Engineer: The target is inorganic polyphosphate/ATP-NAD kinase from Enterobacteriaceae, possibly just one domain: MNNHFKCIGIVGHPRHPTALTTHEMLYRWLCTKGYEVIVEQQIAHELQLKNVKTGTLAEIGQLADLAVVVGGDGNMLGAARTLARYDIKVIGINRGNLGFPD

The starting nanobody, numbered sequentially, is: QVQLVESGGGSVQAGGSLRLSCAASGYTLINSVVAWFRQAPGKGDERVAVISMRGGLSNYADSVKGRFTISQDNAKNTVYLQMNSLKPEDTALYYCASLVRRGGYPTPDNWGQGTQVTVSS

Structure prediction before any mutation:
Amino acid sequence: MNNHFKCIGIVGHPRHPTALTTHEMLYRWLCTKGYEVIVEQQIAHELQLKNVKTGTLAEIGQLADLAVVVGGDGNMLGAARTLARYDIKVIGINRGNLGFPD
Amino acid sequence: QVQLVESGGGSVQAGGSLRLSCAASGYTLINSVVAWFRQAPGKGDERVAVISMRGGLSNYADSVKGRFTISQDNAKNTVYLQMNSLKPEDTALYYCASLVRRGGYPTPDNWGQGTQVTVSS
Repeated sequence: MNNHFKCIGIVGHPRHPTALTTHEMLYRWLCTKGYEVIVEQQIAHELQLKNVKTGTLAEIGQLADLAVVVGGDGNMLGAARTLARYDIKVIGINRGNLGFPD
Repeated sequence: QVQLVESGGGSVQAGGSLRLSCAASGYTLINSVVAWFRQAPGKGDERVAVISMRGGLSNYADSVKGRFTISQDNAKNTVYLQMNSLKPEDTALYYCASLVRRGGYPTPDNWGQGTQVTVSS
């Protein structure tokens, strides 16, 4: 595991909750790749995600090496504004783009 | 003025435990991210654990997961590293550092002189 992307934060609300959301799929995938993964706690609560590591946006901004924003443009702008003060790298994904970094 | 001081290092046999402390003076850690690093002979620095002081969210290197626990006591302005099930490969100089982001990455900003941990087989 290289030093650039050891810890990844997942943020952004889905448009519709499902039994297996993009957030959970991304979480599990990144964990199998050896990353430490943190889901924003409000999102994890709203989606009722089980057995995931959670944190606030502030904690993600402090600890993560990269934040992945899942969702539409509104989620991207809101999360980016909050995270900007932490000088953290941010990328966005949507349902049609499932290319993961790495 | 700003100072981090580690303590609690020493020699222990494999399988043993040690608890390291990192006390800050000259500023309060409550809004900081603090990490423990170690430097083993002939190797570069390894970040073994990191904590967000306010909420206590923490992460660990794979090499220490399940054996080491980082924690904070904000009233004492102190961070701890509980090290259990120690192995000879855990032998290193352990130091704590507060982190700031530089170029998008958490980077040491202030650090202590460290405390030596030696684990014999």

Analyst: Every structure and outcome here is computed, and none is confirmed by experiment.

Engineer: Is the T28G/N59T/Y105Q mutant predicted to bind more strongly than the start?

Analyst: Yes, it appears to, and it becomes the running best. The start has no reliable pose. Now the binder's T59 in CDR2 rests against target E36, Q105 in CDR3 grazes target D65 and K89, and G28 in CDR1 makes no lasting contact. The three changes share the credit.

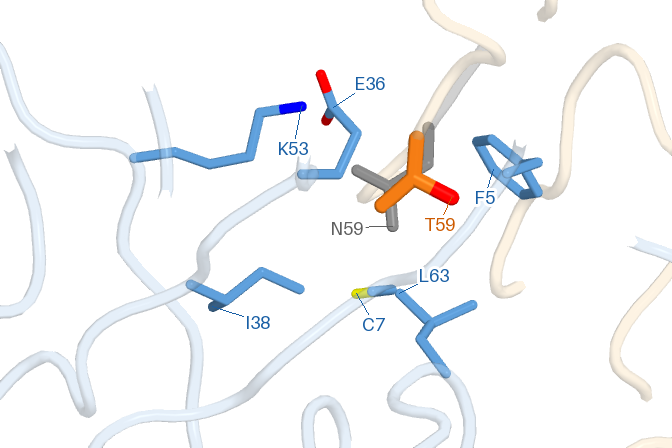
N59T near target F5, C7 and E36, with the old side chain gray, the new one orange and target residues blue. Throughout, dashed lines are the polar contacts of just the one model drawn; the description keeps to bonds found in a majority of the models.

Engineer: Is predicted binding gained or reduced with S58Q/P106I?

Analyst: Greatly reduced, with no dependable pose left. Binder S58 hydrogen-bonds through its backbone to target K53, and P106 lies against target D65. Either replacement might disturb its loop's shape.

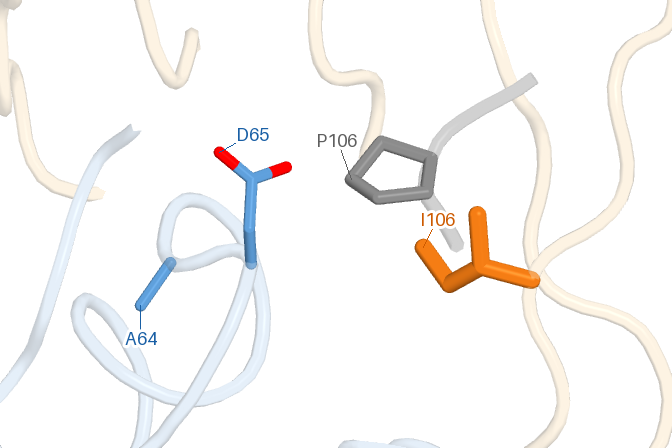
P106I laid onto the earlier pose, beside target A64 and D65.

Engineer: Is V33L/T59N/P106L predicted to be worse at binding than the running best?

Analyst: Yes, far worse. The binder's V33 sits against target Q62 and L63, T59 against E36 and P106 against D65. The mutant has no settled placement, and I can't separate the three effects.

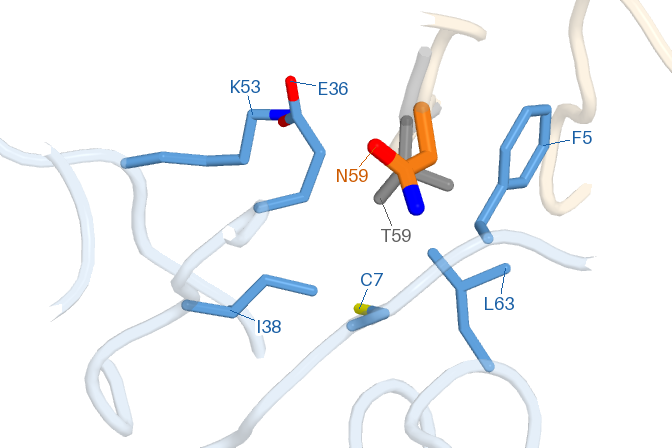
T59N with target F5, C7, E36 and I38.

Engineer: If we make L57R/R101N, do we lose predicted affinity?

Analyst: Yes, it falls steeply, and the pose becomes uncertain. Binder L57 nestles among target I38, K53, E59 and L63, where arginine would bring charge to a partly greasy patch. Binder R101 hydrogen-bonds to the backbone of target G61, A64 and Y86, and asparagine is probably too short for that.

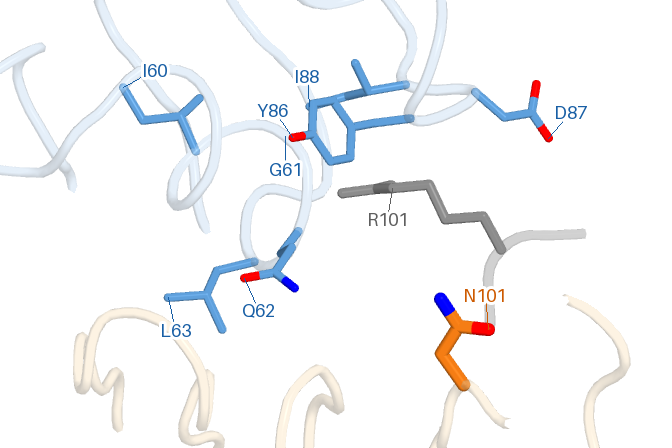
R101N laid onto the earlier pose, near target G61, Y86 and D87.

Engineer: True or false: I51E would outperform the running best in predicted binding.

Analyst: False, it would underperform badly, with no credible pose. Binder I51 only brushes target L63, so contacts explain little. This position usually faces a nanobody's core, where a charge could unsettle CDR2.

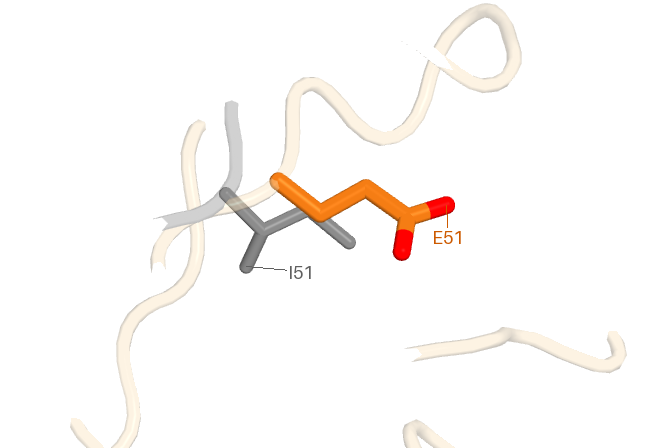
I51E, with no target residue close enough to draw.

Engineer: Would L57F/R101S be expected to bind less well than the running best?

Analyst: Yes, much less well, without a reliable pose. Phenylalanine keeps binder position 57 hydrophobic but may fit poorly between target I38 and L63. Serine lacks R101's reach toward the target backbone. Either could be responsible.

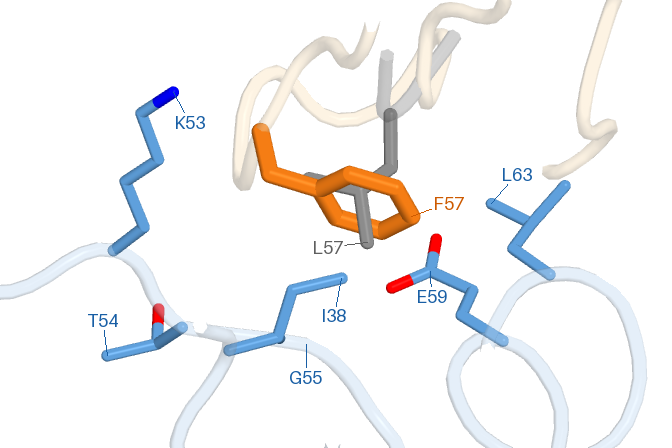
L57F among target I38, K53, E59 and L63.

Engineer: Is T59N alone predicted to bind more strongly?

Analyst: No, it appears far weaker, and the pose is no longer trustworthy. The binder's threonine rests on target E36, and its branched, methyl-bearing shape may fit there better than an amide. This reversion suggests T59 matters to the first gain, and it could by itself account for the V33L/T59N/P106L result.

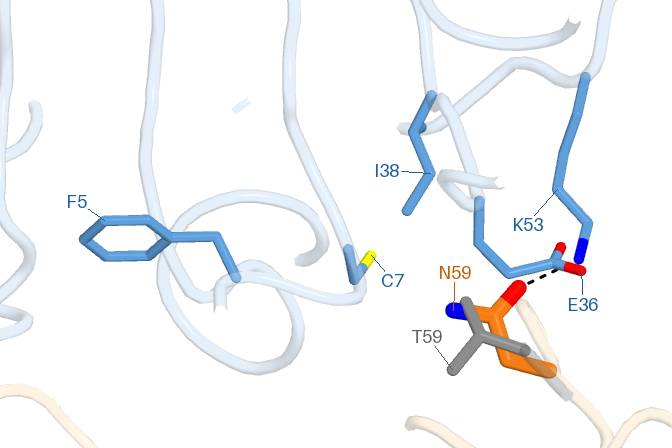
T59N beside target F5, C7 and E36.

Engineer: Is predicted binding gained or reduced with S58A/P106L?

Analyst: Gained, and both mutations enter the running best. Binder A58 keeps the backbone hydrogen bond to target K53, which needs no hydroxyl. Position 106 trades proline's contact with target D65 for leucine's with L63. That hydrophobic pairing plausibly helps, though neither mutation is tested alone.

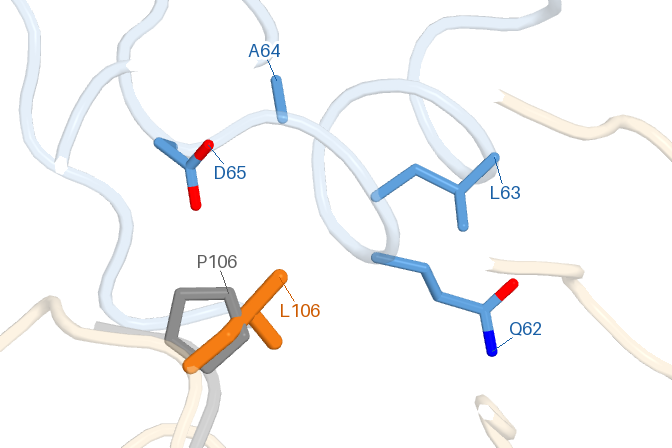
P106L beside target Q62, L63, A64 and D65.

Engineer: Is R101T predicted to be worse at binding than the running best?

Analyst: Yes, far worse, with no convincing pose. Binder R101 now hydrogen-bonds to the backbone of target G61, Q62, A64 and Y86 and leans on D87 and I88. This single change shows its importance, probably because a long side chain with several hydrogen-bond donors can span that site and threonine cannot.

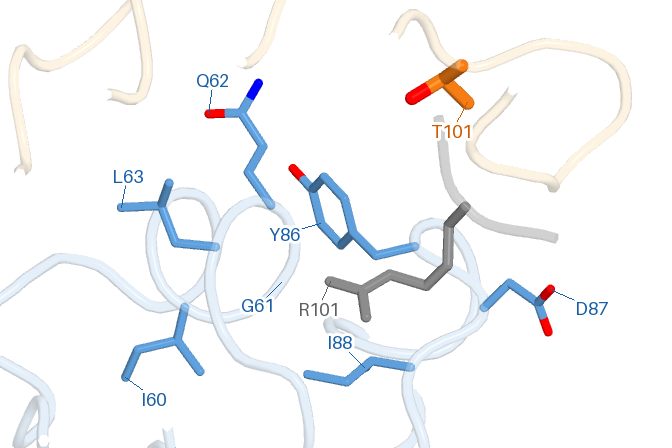
R101T laid onto the earlier pose, near target G61, Q62, Y86 and D87.

Engineer: If we make G55N/G104I, do we lose predicted affinity?

Analyst: Yes, it drops sharply, leaving no firm placement. Binder G55 skims target E59, while G104 makes a backbone hydrogen bond to target D87. Glycine permits turns that other residues resist, so either loop may be strained.

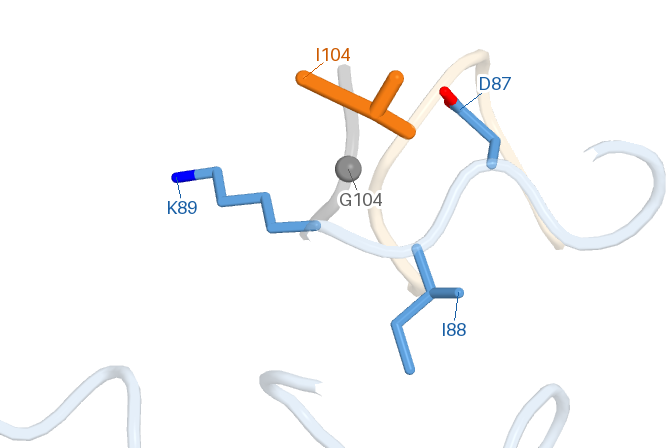
G104I laid onto the earlier pose, beside target D87, I88 and K89.

Engineer: True or false: L57A/A58I/G103S would outperform the running best in predicted binding.

Analyst: False, it would fall far behind, with its pose in doubt. Alanine would give up much of binder L57's contact with target I38 and L63. The other two changes alter residues whose backbones bond to the target, A58 to K53 and G103 to D87. No one change can take the blame.

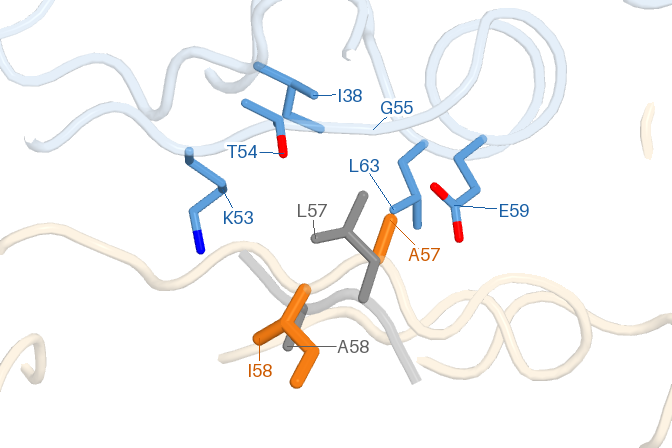
L57A and A58I laid onto the earlier pose, near target I38, K53 and L63.

Engineer: Would V50T/L106V be expected to bind less well than the running best?

Analyst: Yes, far less well, and no clear pose emerges. Both binder residues meet target L63, V50 only lightly. A more polar residue at 50 or a shorter one at 106 could weaken that hydrophobic cluster.

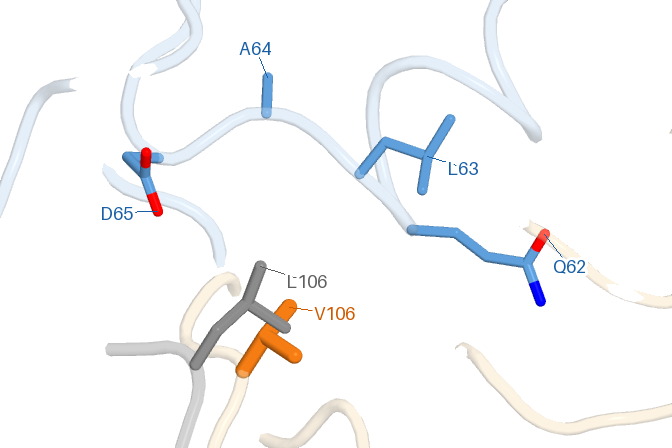
L106V laid onto the earlier pose, beside target L63 and D65.

Engineer: Is V33W/I51F/L57Y predicted to bind more strongly?

Analyst: No, it appears much weaker and has no reliable placement. All three original binder residues touch target L63, though I51 hardly does. Three aromatic rings may overcrowd the area.

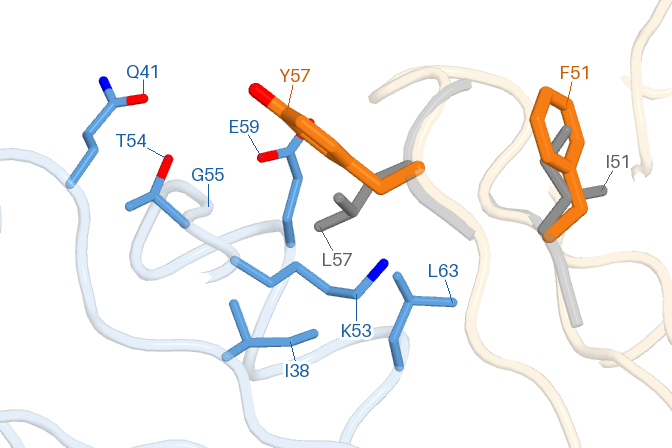
L57Y and I51F laid onto the earlier pose, near target I38, E59 and L63.

Engineer: Is predicted binding gained or reduced with Q105D?

Analyst: Gained, so it joins the running best. By now binder Q105 has no persistent target contact, whereas aspartate forms a salt bridge with target K89. With only one residue changed, that charge pairing is the likely reason.

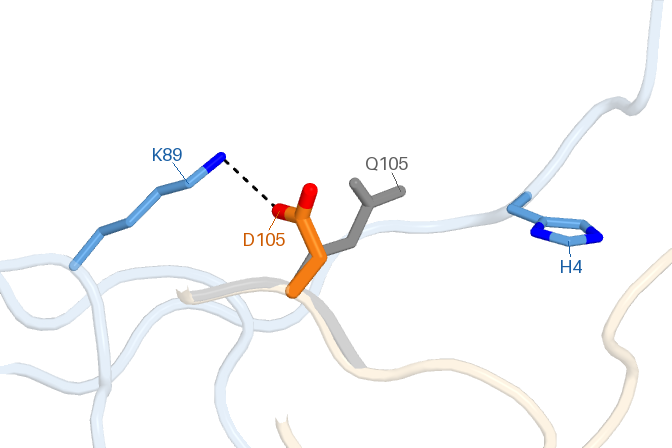
Q105D with target H4 and K89.

Engineer: Is S52H/R101K predicted to be worse at binding than the running best?

Analyst: Yes, far worse, without a dependable pose. Binder S52 hydrogen-bonds to target Q62 and sits against L63, where histidine may be too large. Lysine keeps R101's charge but lacks its broad hydrogen-bonding tip. The pair can't tell us whether lysine alone would do.

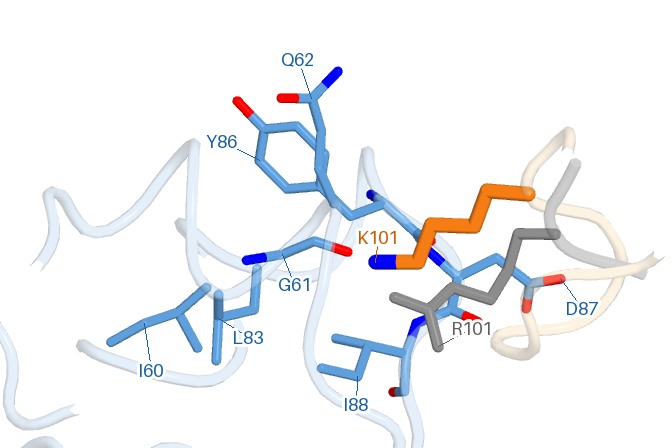
R101K laid onto the earlier pose, near target G61, Q62, Y86 and D87.

Engineer: If we make G103N, do we lose predicted affinity?

Analyst: No, it is about the same, and the running best keeps glycine. Binder N103 retains the backbone hydrogen bond to target D87, so that contact doesn't seem to require glycine.

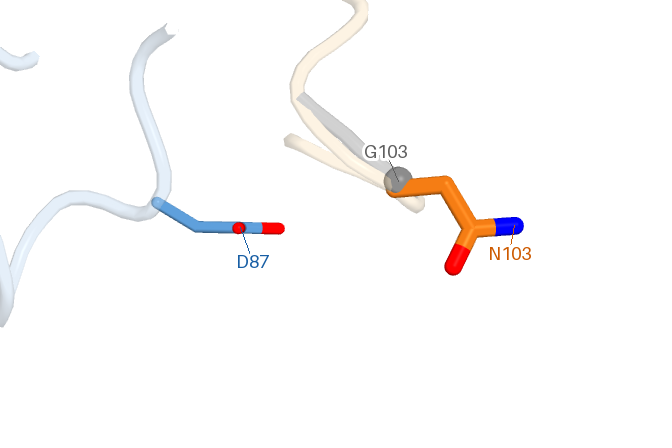
G103N beside target D87.

Engineer: True or false: S32E would outperform the running best in predicted binding.

Analyst: False, the two would roughly tie, so serine stays. Either residue at this CDR1 position only grazes target Q62, and the added charge apparently finds no partner.

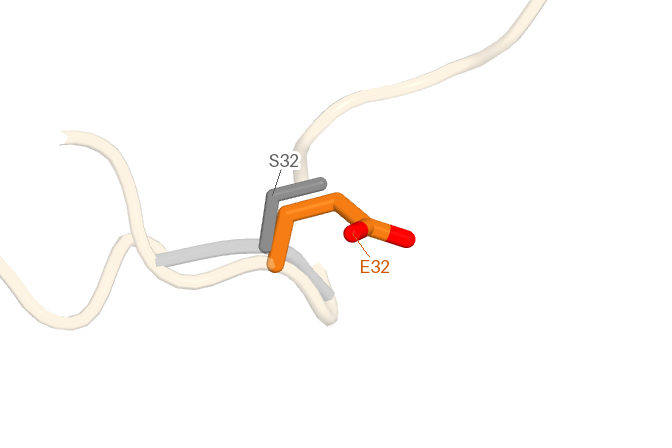
S32E, with no target residue near enough to draw.

Engineer: Which design is best overall?

Analyst: The one carrying T28G/S58A/N59T/Y105D/P106L. It is predicted to bind far better than the start, with moderate confidence in the interface: QVQLVESGGGSVQAGGSLRLSCAASGYGLINSVVAWFRQAPGKGDERVAVISMRGGLATYADSVKGRFTISQDNAKNTVYLQMNSLKPEDTALYYCASLVRRGGDLTPDNWGQGTQVTVSS

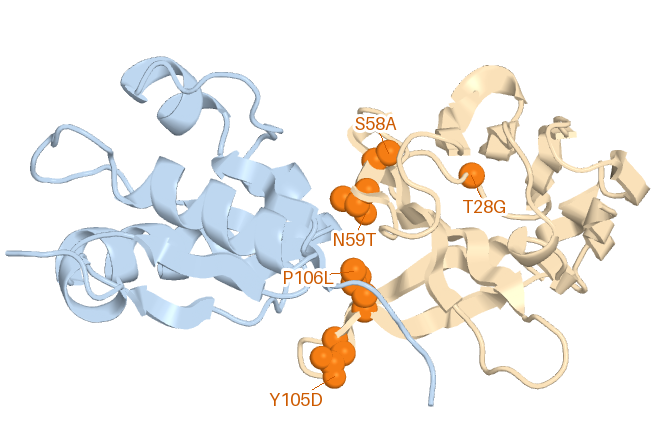
The final complex, with the target pale blue, the binder pale orange and side chains that differ from the start as orange spheres.

Engineer: What does this target want from a binder?

Analyst: The predictions most clearly favor three binder residues: arginine at 101 to reach the target backbone at G61, Q62, A64 and Y86, threonine at 59 against target F5, C7 and E36, and aspartate at 105 opposite target K89.

They also favor modestly sized hydrophobic side chains around target L63, from binder V33, L57 and L106, with a small S52 bonding to target Q62, though that evidence comes from combined mutations. Binder positions 58, 103 and 104 contribute backbone hydrogen bonds. The framework adds modelled salt bridges, untested by mutation, from R47 to target D65 and K65 to target E36.

Avoid shortening R101, returning 59 to asparagine or putting an acid at 51, and be wary of bulky residues around target L63. Binder positions 32 and 103 each tolerate the change tried there alone, without a predicted gain.